# Substitutions in a nanobody against a YlxR family protein

The target was a YlxR family protein from an Actinomycetota bacterium.

Target sequence: MLKKEPIRTCVGCRQKKPKTKLVRIVKEHKEVIIDDTGKKSGRGAYICLNEKCIEQALRSDSLSRALKCTFDEKTLAAELLKKAGHKNDQTSQGNG

Starting nanobody, numbered sequentially rather than by an antibody scheme: EVQLVESGGGLVQAGGSLRLSCVASGITVSGKILAWYRQPPGNERDWVATILFGASAYADSVKGRFTVSRDNAKNTLYLQMNSLEPEDTATYYCWDFDRNIWGQGTLVTVSS

Predicted starting complex, target first:
Amino acid sequence: MLKKEPIRTCVGCRQKKPKTKLVRIVKEHKEVIIDDTGKKSGRGAYICLNEKCIEQALRSDSLSRALKCTFDEKTLAAELLKKAGHKNDQTSQGNG
Amino acid sequence: EVQLVESGGGLVQAGGSLRLSCVASGITVSGKILAWYRQPPGNERDWVATILFGASAYADSVKGRFTVSRDNAKNTLYLQMNSLEPEDTATYYCWDFDRNIWGQGTLVTVSS
Repeated sequence: MLKKEPIRTCVGCRQKKPKTKLVRIVKEHKEVIIDDTGKKSGRGAYICLNEKCIEQALRSDSLSRALKCTFDEKTLAAELLKKAGHKNDQTSQGNG
Repeated sequence: EVQLVESGGGLVQAGGSLRLSCVASGITVSGKILAWYRQPPGNERDWVATILFGASAYADSVKGRFTVSRDNAKNTLYLQMNSLEPEDTATYYCWDFDRNIWGQGTLVTVSS
């Protein structure tokens, strides 16, 4: 059996990428949150963690349509920006 | 080509304020994910704040005291630091997320 990663479409750039290269966002209860485990129940959407894709996902209705809900864009943006800030772990040797 | 140059660091007493600047070249600051980090002496580099458009996020330790902003006309990112504490002593770095480019840092020392 082939061991291939599932492919998902980024709602920002609309490109297909391995799921591990994308950030999963889910509606859980009344909140839209980042799903770091990939295991949370609920409707999910995927985006690349970069400037263009985050901008597109937040400034258009693409994420709202994928999740079938409205959400506080500032709160989700803050969560995404926090995740972006933590991607550069202090143990890094300044990977270029 | 892309360079980030921090300035504005110095010695300040606890309770004081300081504004750091990060002048960008080779990119425009508008529309970019840009961040401030700090490295306390002998410690790991810690995230401080990130900005994208009108949205910003802050580490819990600085929330309410620090404000990140930008001036597109001057192509500059700012960090306004108020109510400074000795624990804020660190070298502060400006960082471009997508390009993984760091400035050289500016030292802030907060004395009691």

All structures and binding outcomes here were computed, and none was measured.

## p.Ala55Glu/p.Ala57Thr

The p.Ala55Glu/p.Ala57Thr substitutions greatly reduced predicted affinity relative to the starting design, the first template. In the binder's CDR2, Ala55 had grazed target Ala77 and Leu81, while Ala57 had rested against target Ala78 and Leu81. The variant could not be placed reliably. This nonpolar helical surface probably suited a carboxylate or a branched polar side chain poorly.

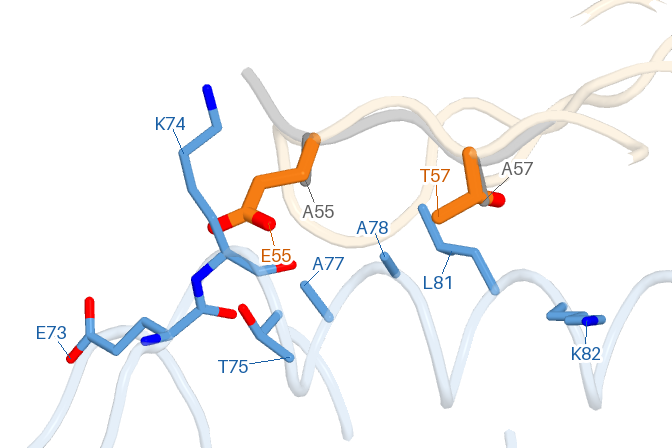
p.Ala55Glu/p.Ala57Thr laid onto the template's pose near target Ala77, Ala78 and Leu81, with old side chains gray, new ones orange and target residues blue. In every panel, a dashed line is a polar contact in that particular model; the text goes by what most predictions agree on, which may be fewer bonds.

## p.Ile51Glu/p.Asp96Gly

As a variant of the template, p.Ile51Glu/p.Asp96Gly was predicted to be about equally effective, and it was not kept. Binder position 51 only brushed target Leu81 with either side chain. Glycine in CDR3 removed a negative charge near target Glu51, but any relief may have been offset by lost packing, including binder Ile33 against target Leu81.

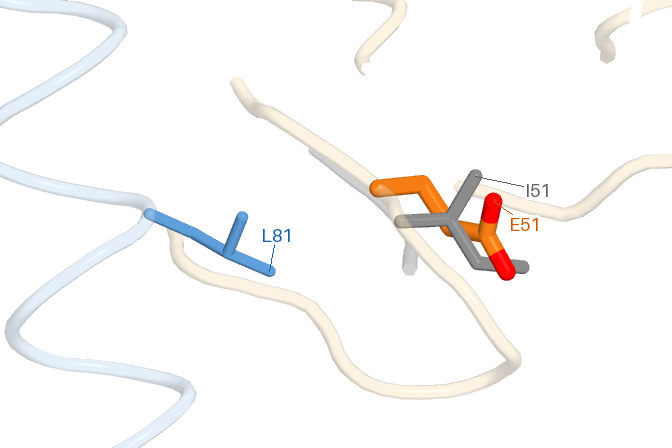
p.Ile51Glu beside target Leu81.

## p.Ile33Asn/p.Phe53Gln

Versus the template, p.Ile33Asn/p.Phe53Gln was predicted to bind far worse. Ile33 in CDR1 had made a backbone hydrogen bond to target Glu51 and lain against that residue and Leu81, while binder Phe53 had covered target Glu55. No dependable pose emerged, plausibly because polar amides could not replace that hydrophobic surface.

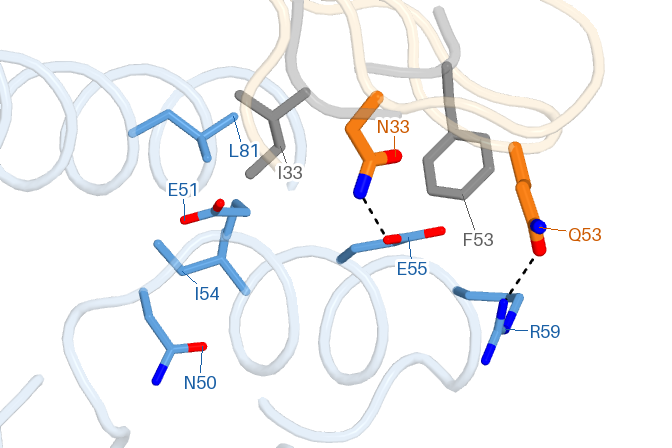
p.Ile33Asn/p.Phe53Gln with target Glu51, Glu55 and Leu81.

## p.Phe53Leu/p.Arg99His

The p.Phe53Leu/p.Arg99His substitutions reduced predicted affinity and left the pose uncertain. They removed both the ring lying on target Glu55 and the CDR3 arginine that formed a salt bridge with target Glu51. Histidine, shorter and mostly neutral, would be unlikely to keep that bridge, though either change could have contributed.

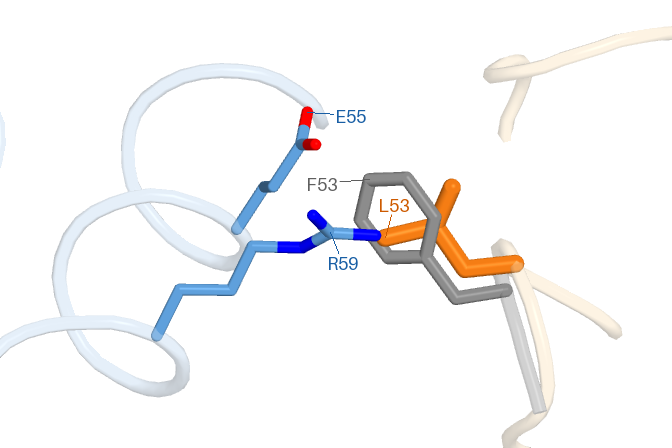
p.Phe53Leu near target Glu55 and Arg59.

## p.Leu52Ile/p.Ala57Tyr

The p.Leu52Ile/p.Ala57Tyr variant was modelled as a much weaker binder than the template, with no trustworthy placement. Binder Leu52 had nestled against target Ile54 and Leu81, and binder Ala57 against target Ala78 and Leu81. Tyrosine may have been too large for the alanine's space, and isoleucine's earlier branch point may also have disturbed the fit.

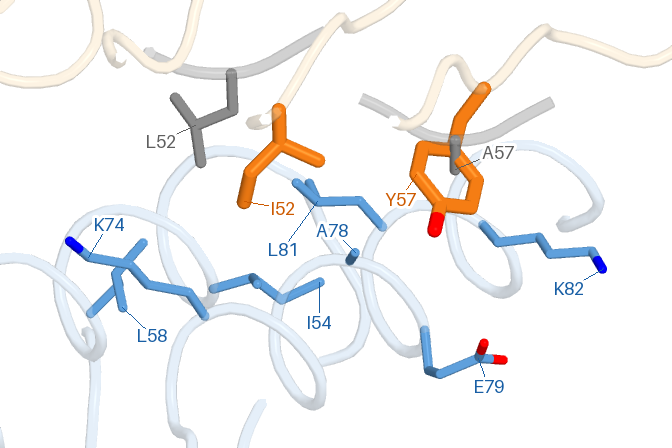
p.Leu52Ile/p.Ala57Tyr with target Ile54, Ala78 and Leu81.

## p.Thr50Glu/p.Asp98Pro

Against the template, p.Thr50Glu/p.Asp98Pro was expected to bind far worse, and its orientation was unresolved. Binder Thr50 had touched target Leu81, an unpromising neighbor for a charge. Binder Asp98 had contacted target Asn50 and hydrogen-bonded to the backbone of target Glu51. Proline lacks that polar side chain and might also have distorted CDR3.

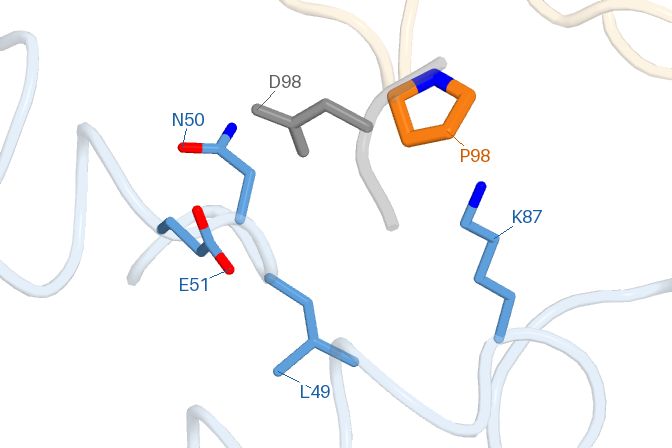
p.Asp98Pro near target Leu49, Asn50 and Glu51.

## p.Phe53Leu/p.Ala55Ile

The p.Phe53Leu/p.Ala55Ile substitutions enhanced predicted affinity, and this variant became the template. Where alanine had scarcely reached the helix, binder Ile55 now lay against target Lys74, Ala77, Ala78 and Leu81. Binder Leu53 only skimmed target Glu55 and Arg59, and binder Asp98 lost its hydrogen bond. The new hydrophobic packing seemed the likelier source of the gain, although it was not tested alone.

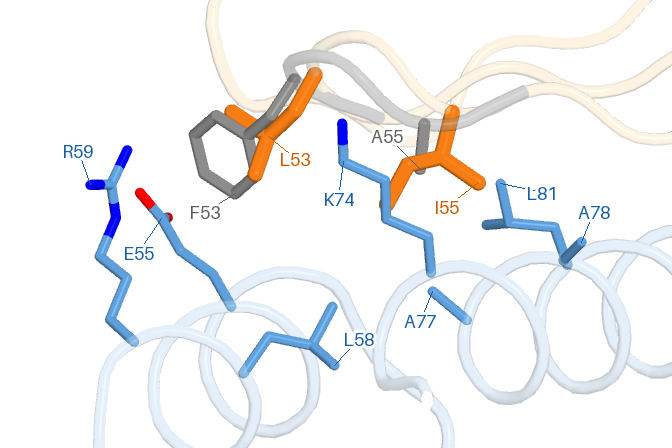
p.Phe53Leu/p.Ala55Ile with target Glu55, Lys74, Ala77, Ala78 and Leu81.

## p.Leu53Val/p.Ile55Leu

As a variant of the new template, p.Leu53Val/p.Ile55Leu was a weaker binder in the prediction. Binder Val53 stayed as peripheral as the leucine before it, but Leu55 kept close contact only with target Ala77. Leucine and isoleucine are similarly hydrophobic, so the lost packing suggested that shape mattered here.

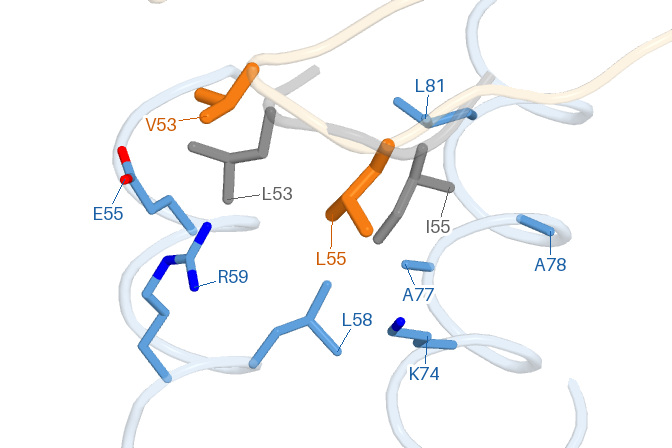
p.Leu53Val/p.Ile55Leu with target Glu55, Arg59, Ala77 and Leu81.

## p.Ser56Tyr/p.Asp98Ser

Versus the template, p.Ser56Tyr/p.Asp98Ser was computed to bind about equally well and was not carried forward. Despite its size, binder Tyr56 engaged target Ala78 and Leu81 as lightly as serine had. Binder Ser98 removed a like charge beside target Glu51 but also gave up packing there, perhaps an even trade.

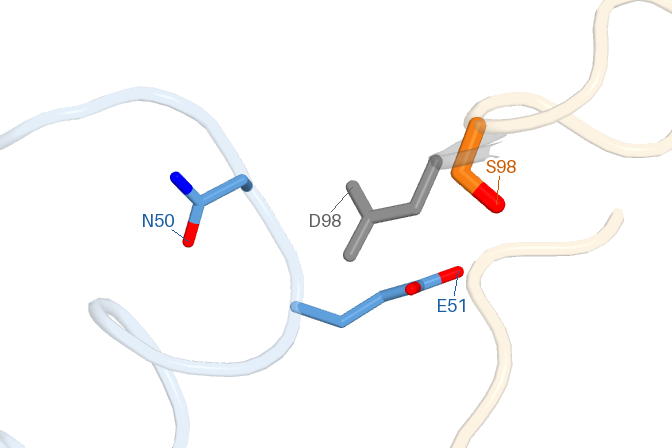
p.Asp98Ser beside target Asn50 and Glu51.

## p.Phe97His/p.Asp98Thr

The p.Phe97His/p.Asp98Thr substitutions lowered modelled affinity. Phe97 in CDR3 had sat against target Leu49 and Ala84, which the smaller, more polar histidine hardly reached. Binder Thr98 formed a hydrogen bond to target Glu51, apparently too little to compensate.

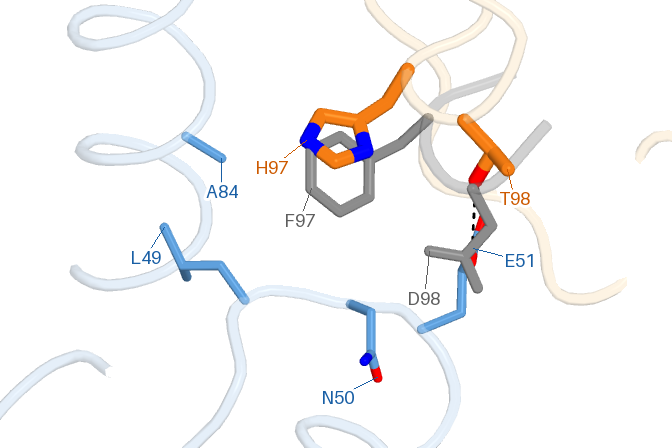
p.Phe97His/p.Asp98Thr with target Leu49, Glu51 and Ala84.

## p.Gly31Asp/p.Phe97Tyr

The p.Gly31Asp/p.Phe97Tyr variant was predicted to be a stronger binder and replaced the template. Binder Tyr97 kept the ring's contacts with target Leu49 and Ala84 and added a hydrogen bond to the Leu49 backbone. Binder Asp98 also regained its bond to the backbone of target Glu51. Asp31 in CDR1 brought a like charge near target Glu55, so tyrosine was the more plausible contributor, though the two were not separated.

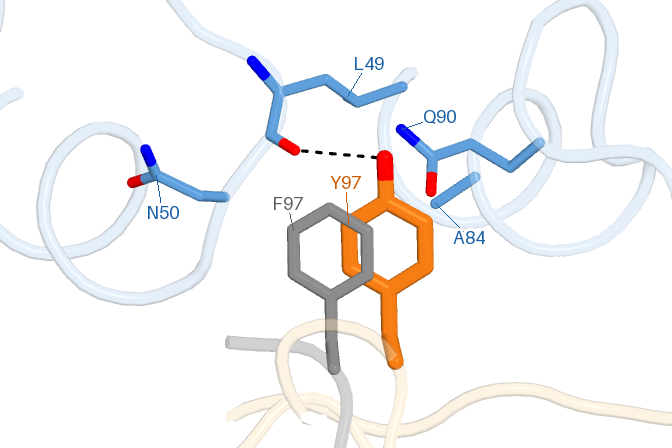
p.Phe97Tyr near target Leu49, Asn50 and Ala84.

## p.Leu52Phe/p.Asp98Ala

Compared with that template, p.Leu52Phe/p.Asp98Ala was predicted to bind better, and both substitutions were carried forward. Binder Phe52 retained leucine's contacts with target Ile54 and Leu81 and extended onto Glu51 and Glu55. Binder Ala98 gave up a hydrogen bond and packing but removed a negative charge beside target Glu51. Broader burial and reduced repulsion may both have helped.

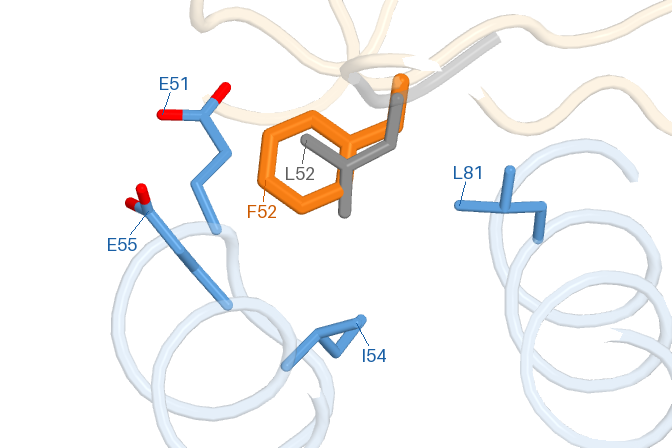
p.Leu52Phe among target Glu51, Ile54, Glu55 and Leu81.

## p.Ile55Val/p.Ala98Ser

The p.Ile55Val/p.Ala98Ser substitutions were roughly neutral for predicted affinity, so the template stood. Binder Val55 no longer reached target Leu58 but still met Ala77, Ala78 and Leu81, suggesting that a beta-branched side chain preserved the main fit. Binder Ser98 gained a hydrogen bond to target Glu51, while binder Arg99 lost its salt bridge to the same residue.

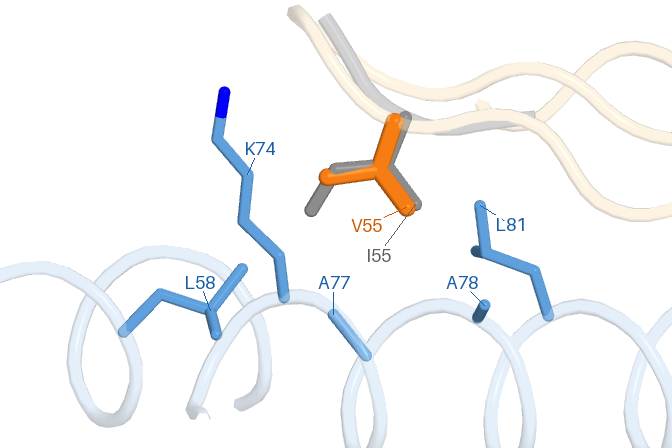
p.Ile55Val with target Leu58, Ala77, Ala78 and Leu81.

## p.Ile33Leu/p.Tyr97Phe

As a variant of the template, p.Ile33Leu/p.Tyr97Phe was modelled as a weaker binder. Binder Leu33 kept isoleucine's contacts and added target Ala84. Binder Phe97 remained well packed but lacked the hydrogen bond to the backbone of target Leu49. That was consistent with a useful tyrosine hydroxyl, although other contacts also disappeared, including the salt bridge from binder Arg99.

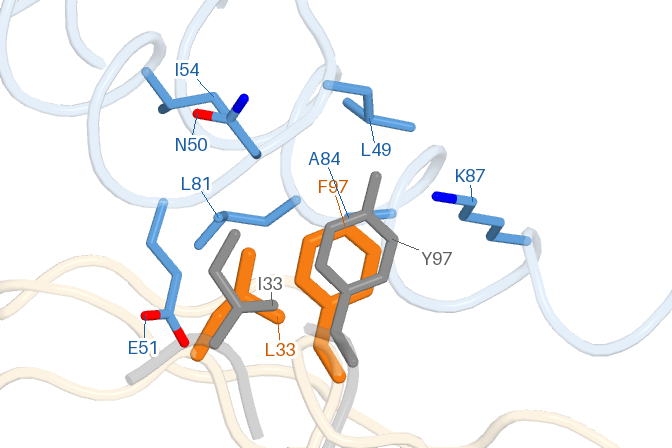
p.Ile33Leu/p.Tyr97Phe with target Leu49, Glu51, Leu81 and Ala84.

## p.Phe52Tyr/p.Ala57Phe

Versus the template, p.Phe52Tyr/p.Ala57Phe was predicted to bind far worse, and no convincing complex emerged. Binder Ala57 had fitted against target Ala78, Leu81 and Lys82, probably leaving no room for a ring. The hydroxyl added at binder position 52 might also have been costly to bury near target Ile54 and Leu81.

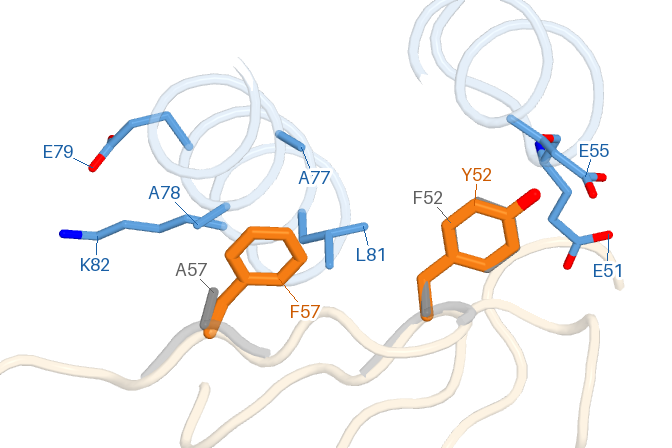
p.Phe52Tyr/p.Ala57Phe laid onto the template's pose near target Glu51, Glu55, Ala78, Leu81 and Lys82.

## p.Ile33Asn/p.Tyr97Lys

The p.Ile33Asn/p.Tyr97Lys substitutions sharply reduced computed affinity, and the pose shifted. Binder Asn33 still touched target Glu51 but lost the backbone hydrogen bond and the contact with target Leu81. Binder Lys97 met target Asn88 instead of Leu49, Ala84 and Lys87. Framework Tyr37 also lost packing, suggesting that the replaced pair had helped seat the whole nanobody.

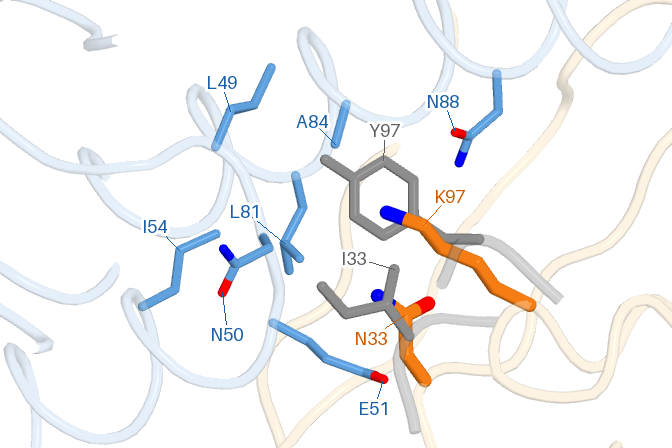
p.Ile33Asn/p.Tyr97Lys with target Leu49, Glu51, Leu81 and Asn88.

## p.Ser56Ala/p.Tyr97Gly

The p.Ser56Ala/p.Tyr97Gly variant was expected to be a weaker binder than the template. Binder position 56 remained marginal, while glycine gave up all of the tyrosine's contacts. The nanobody moved, breaking the hydrogen bonds from its Ile33 and Tyr37 to target Glu51 and Gly85, respectively. New contacts from binder Phe52 to target Leu58 and Arg59 may have softened the loss.

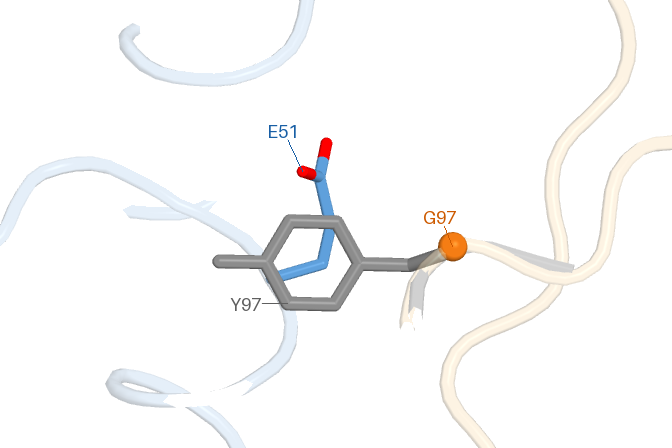
p.Tyr97Gly near target Glu51, with the template laid onto the variant's pose.

## p.Ile33Arg/p.Thr50Trp

Against the template, p.Ile33Arg/p.Thr50Trp was predicted to bind far worse and could not be positioned with confidence. Both original residues had leaned on target Leu81. A long charged side chain and a bulky indole probably crowded that patch, whatever attraction arginine might have had for target Glu51.

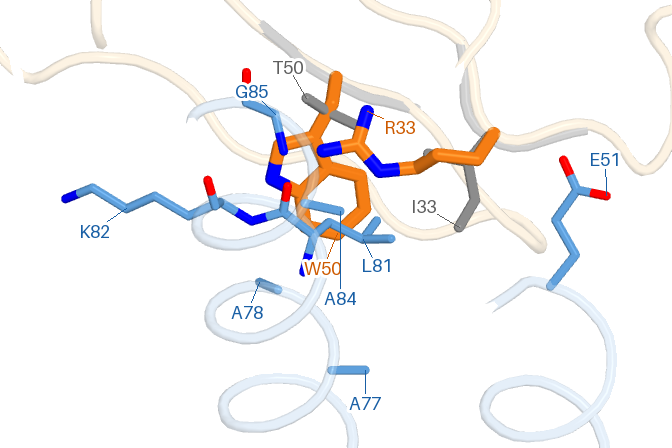
p.Ile33Arg/p.Thr50Trp laid onto the template's pose near target Glu51, Leu81 and Ala84.

## The final design

The best design was the p.Leu52Phe/p.Asp98Ala variant, which in full carried p.Gly31Asp/p.Leu52Phe/p.Phe53Leu/p.Ala55Ile/p.Phe97Tyr/p.Asp98Ala. It was predicted to bind far better than the starting nanobody, with moderate confidence in the modelled interface.

Final sequence: EVQLVESGGGLVQAGGSLRLSCVASGITVSDKILAWYRQPPGNERDWVATIFLGISAYADSVKGRFTVSRDNAKNTLYLQMNSLEPEDTATYYCWDYARNIWGQGTLVTVSS

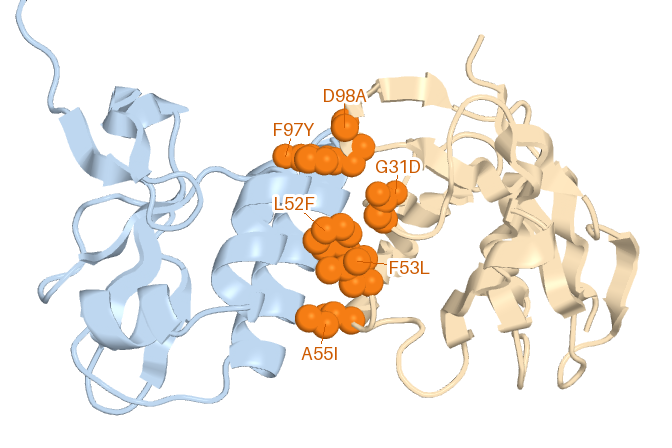
The final complex, with the target pale blue, the binder pale orange and side chains that differ from the start as orange spheres.

## What the predictions favored

The predictions favored closely fitted hydrophobic side chains around target Leu81. On the binder, that meant isoleucine at 33, phenylalanine at 52 and a beta-branched residue at 55, with small Thr50 and Ala57 alongside. At binder position 97 they favored tyrosine, whose ring covered target Leu49 and Ala84 while the residue also hydrogen-bonded to the target backbone. Framework Tyr37 and Trp47, never varied, supported the interface around target Gly85.

Near target Glu51, the best model kept a salt bridge from binder Arg99 and a small neutral residue at 98, although removing a nearby acid did not always improve the prediction. Binder positions 51 and 56 seemed tolerant. The changes to avoid, inferred throughout from paired substitutions, were polar or charged residues at 33, charge at 55, charge or bulk at 50, anything larger than alanine at 57, and loss of the six-membered ring at 97.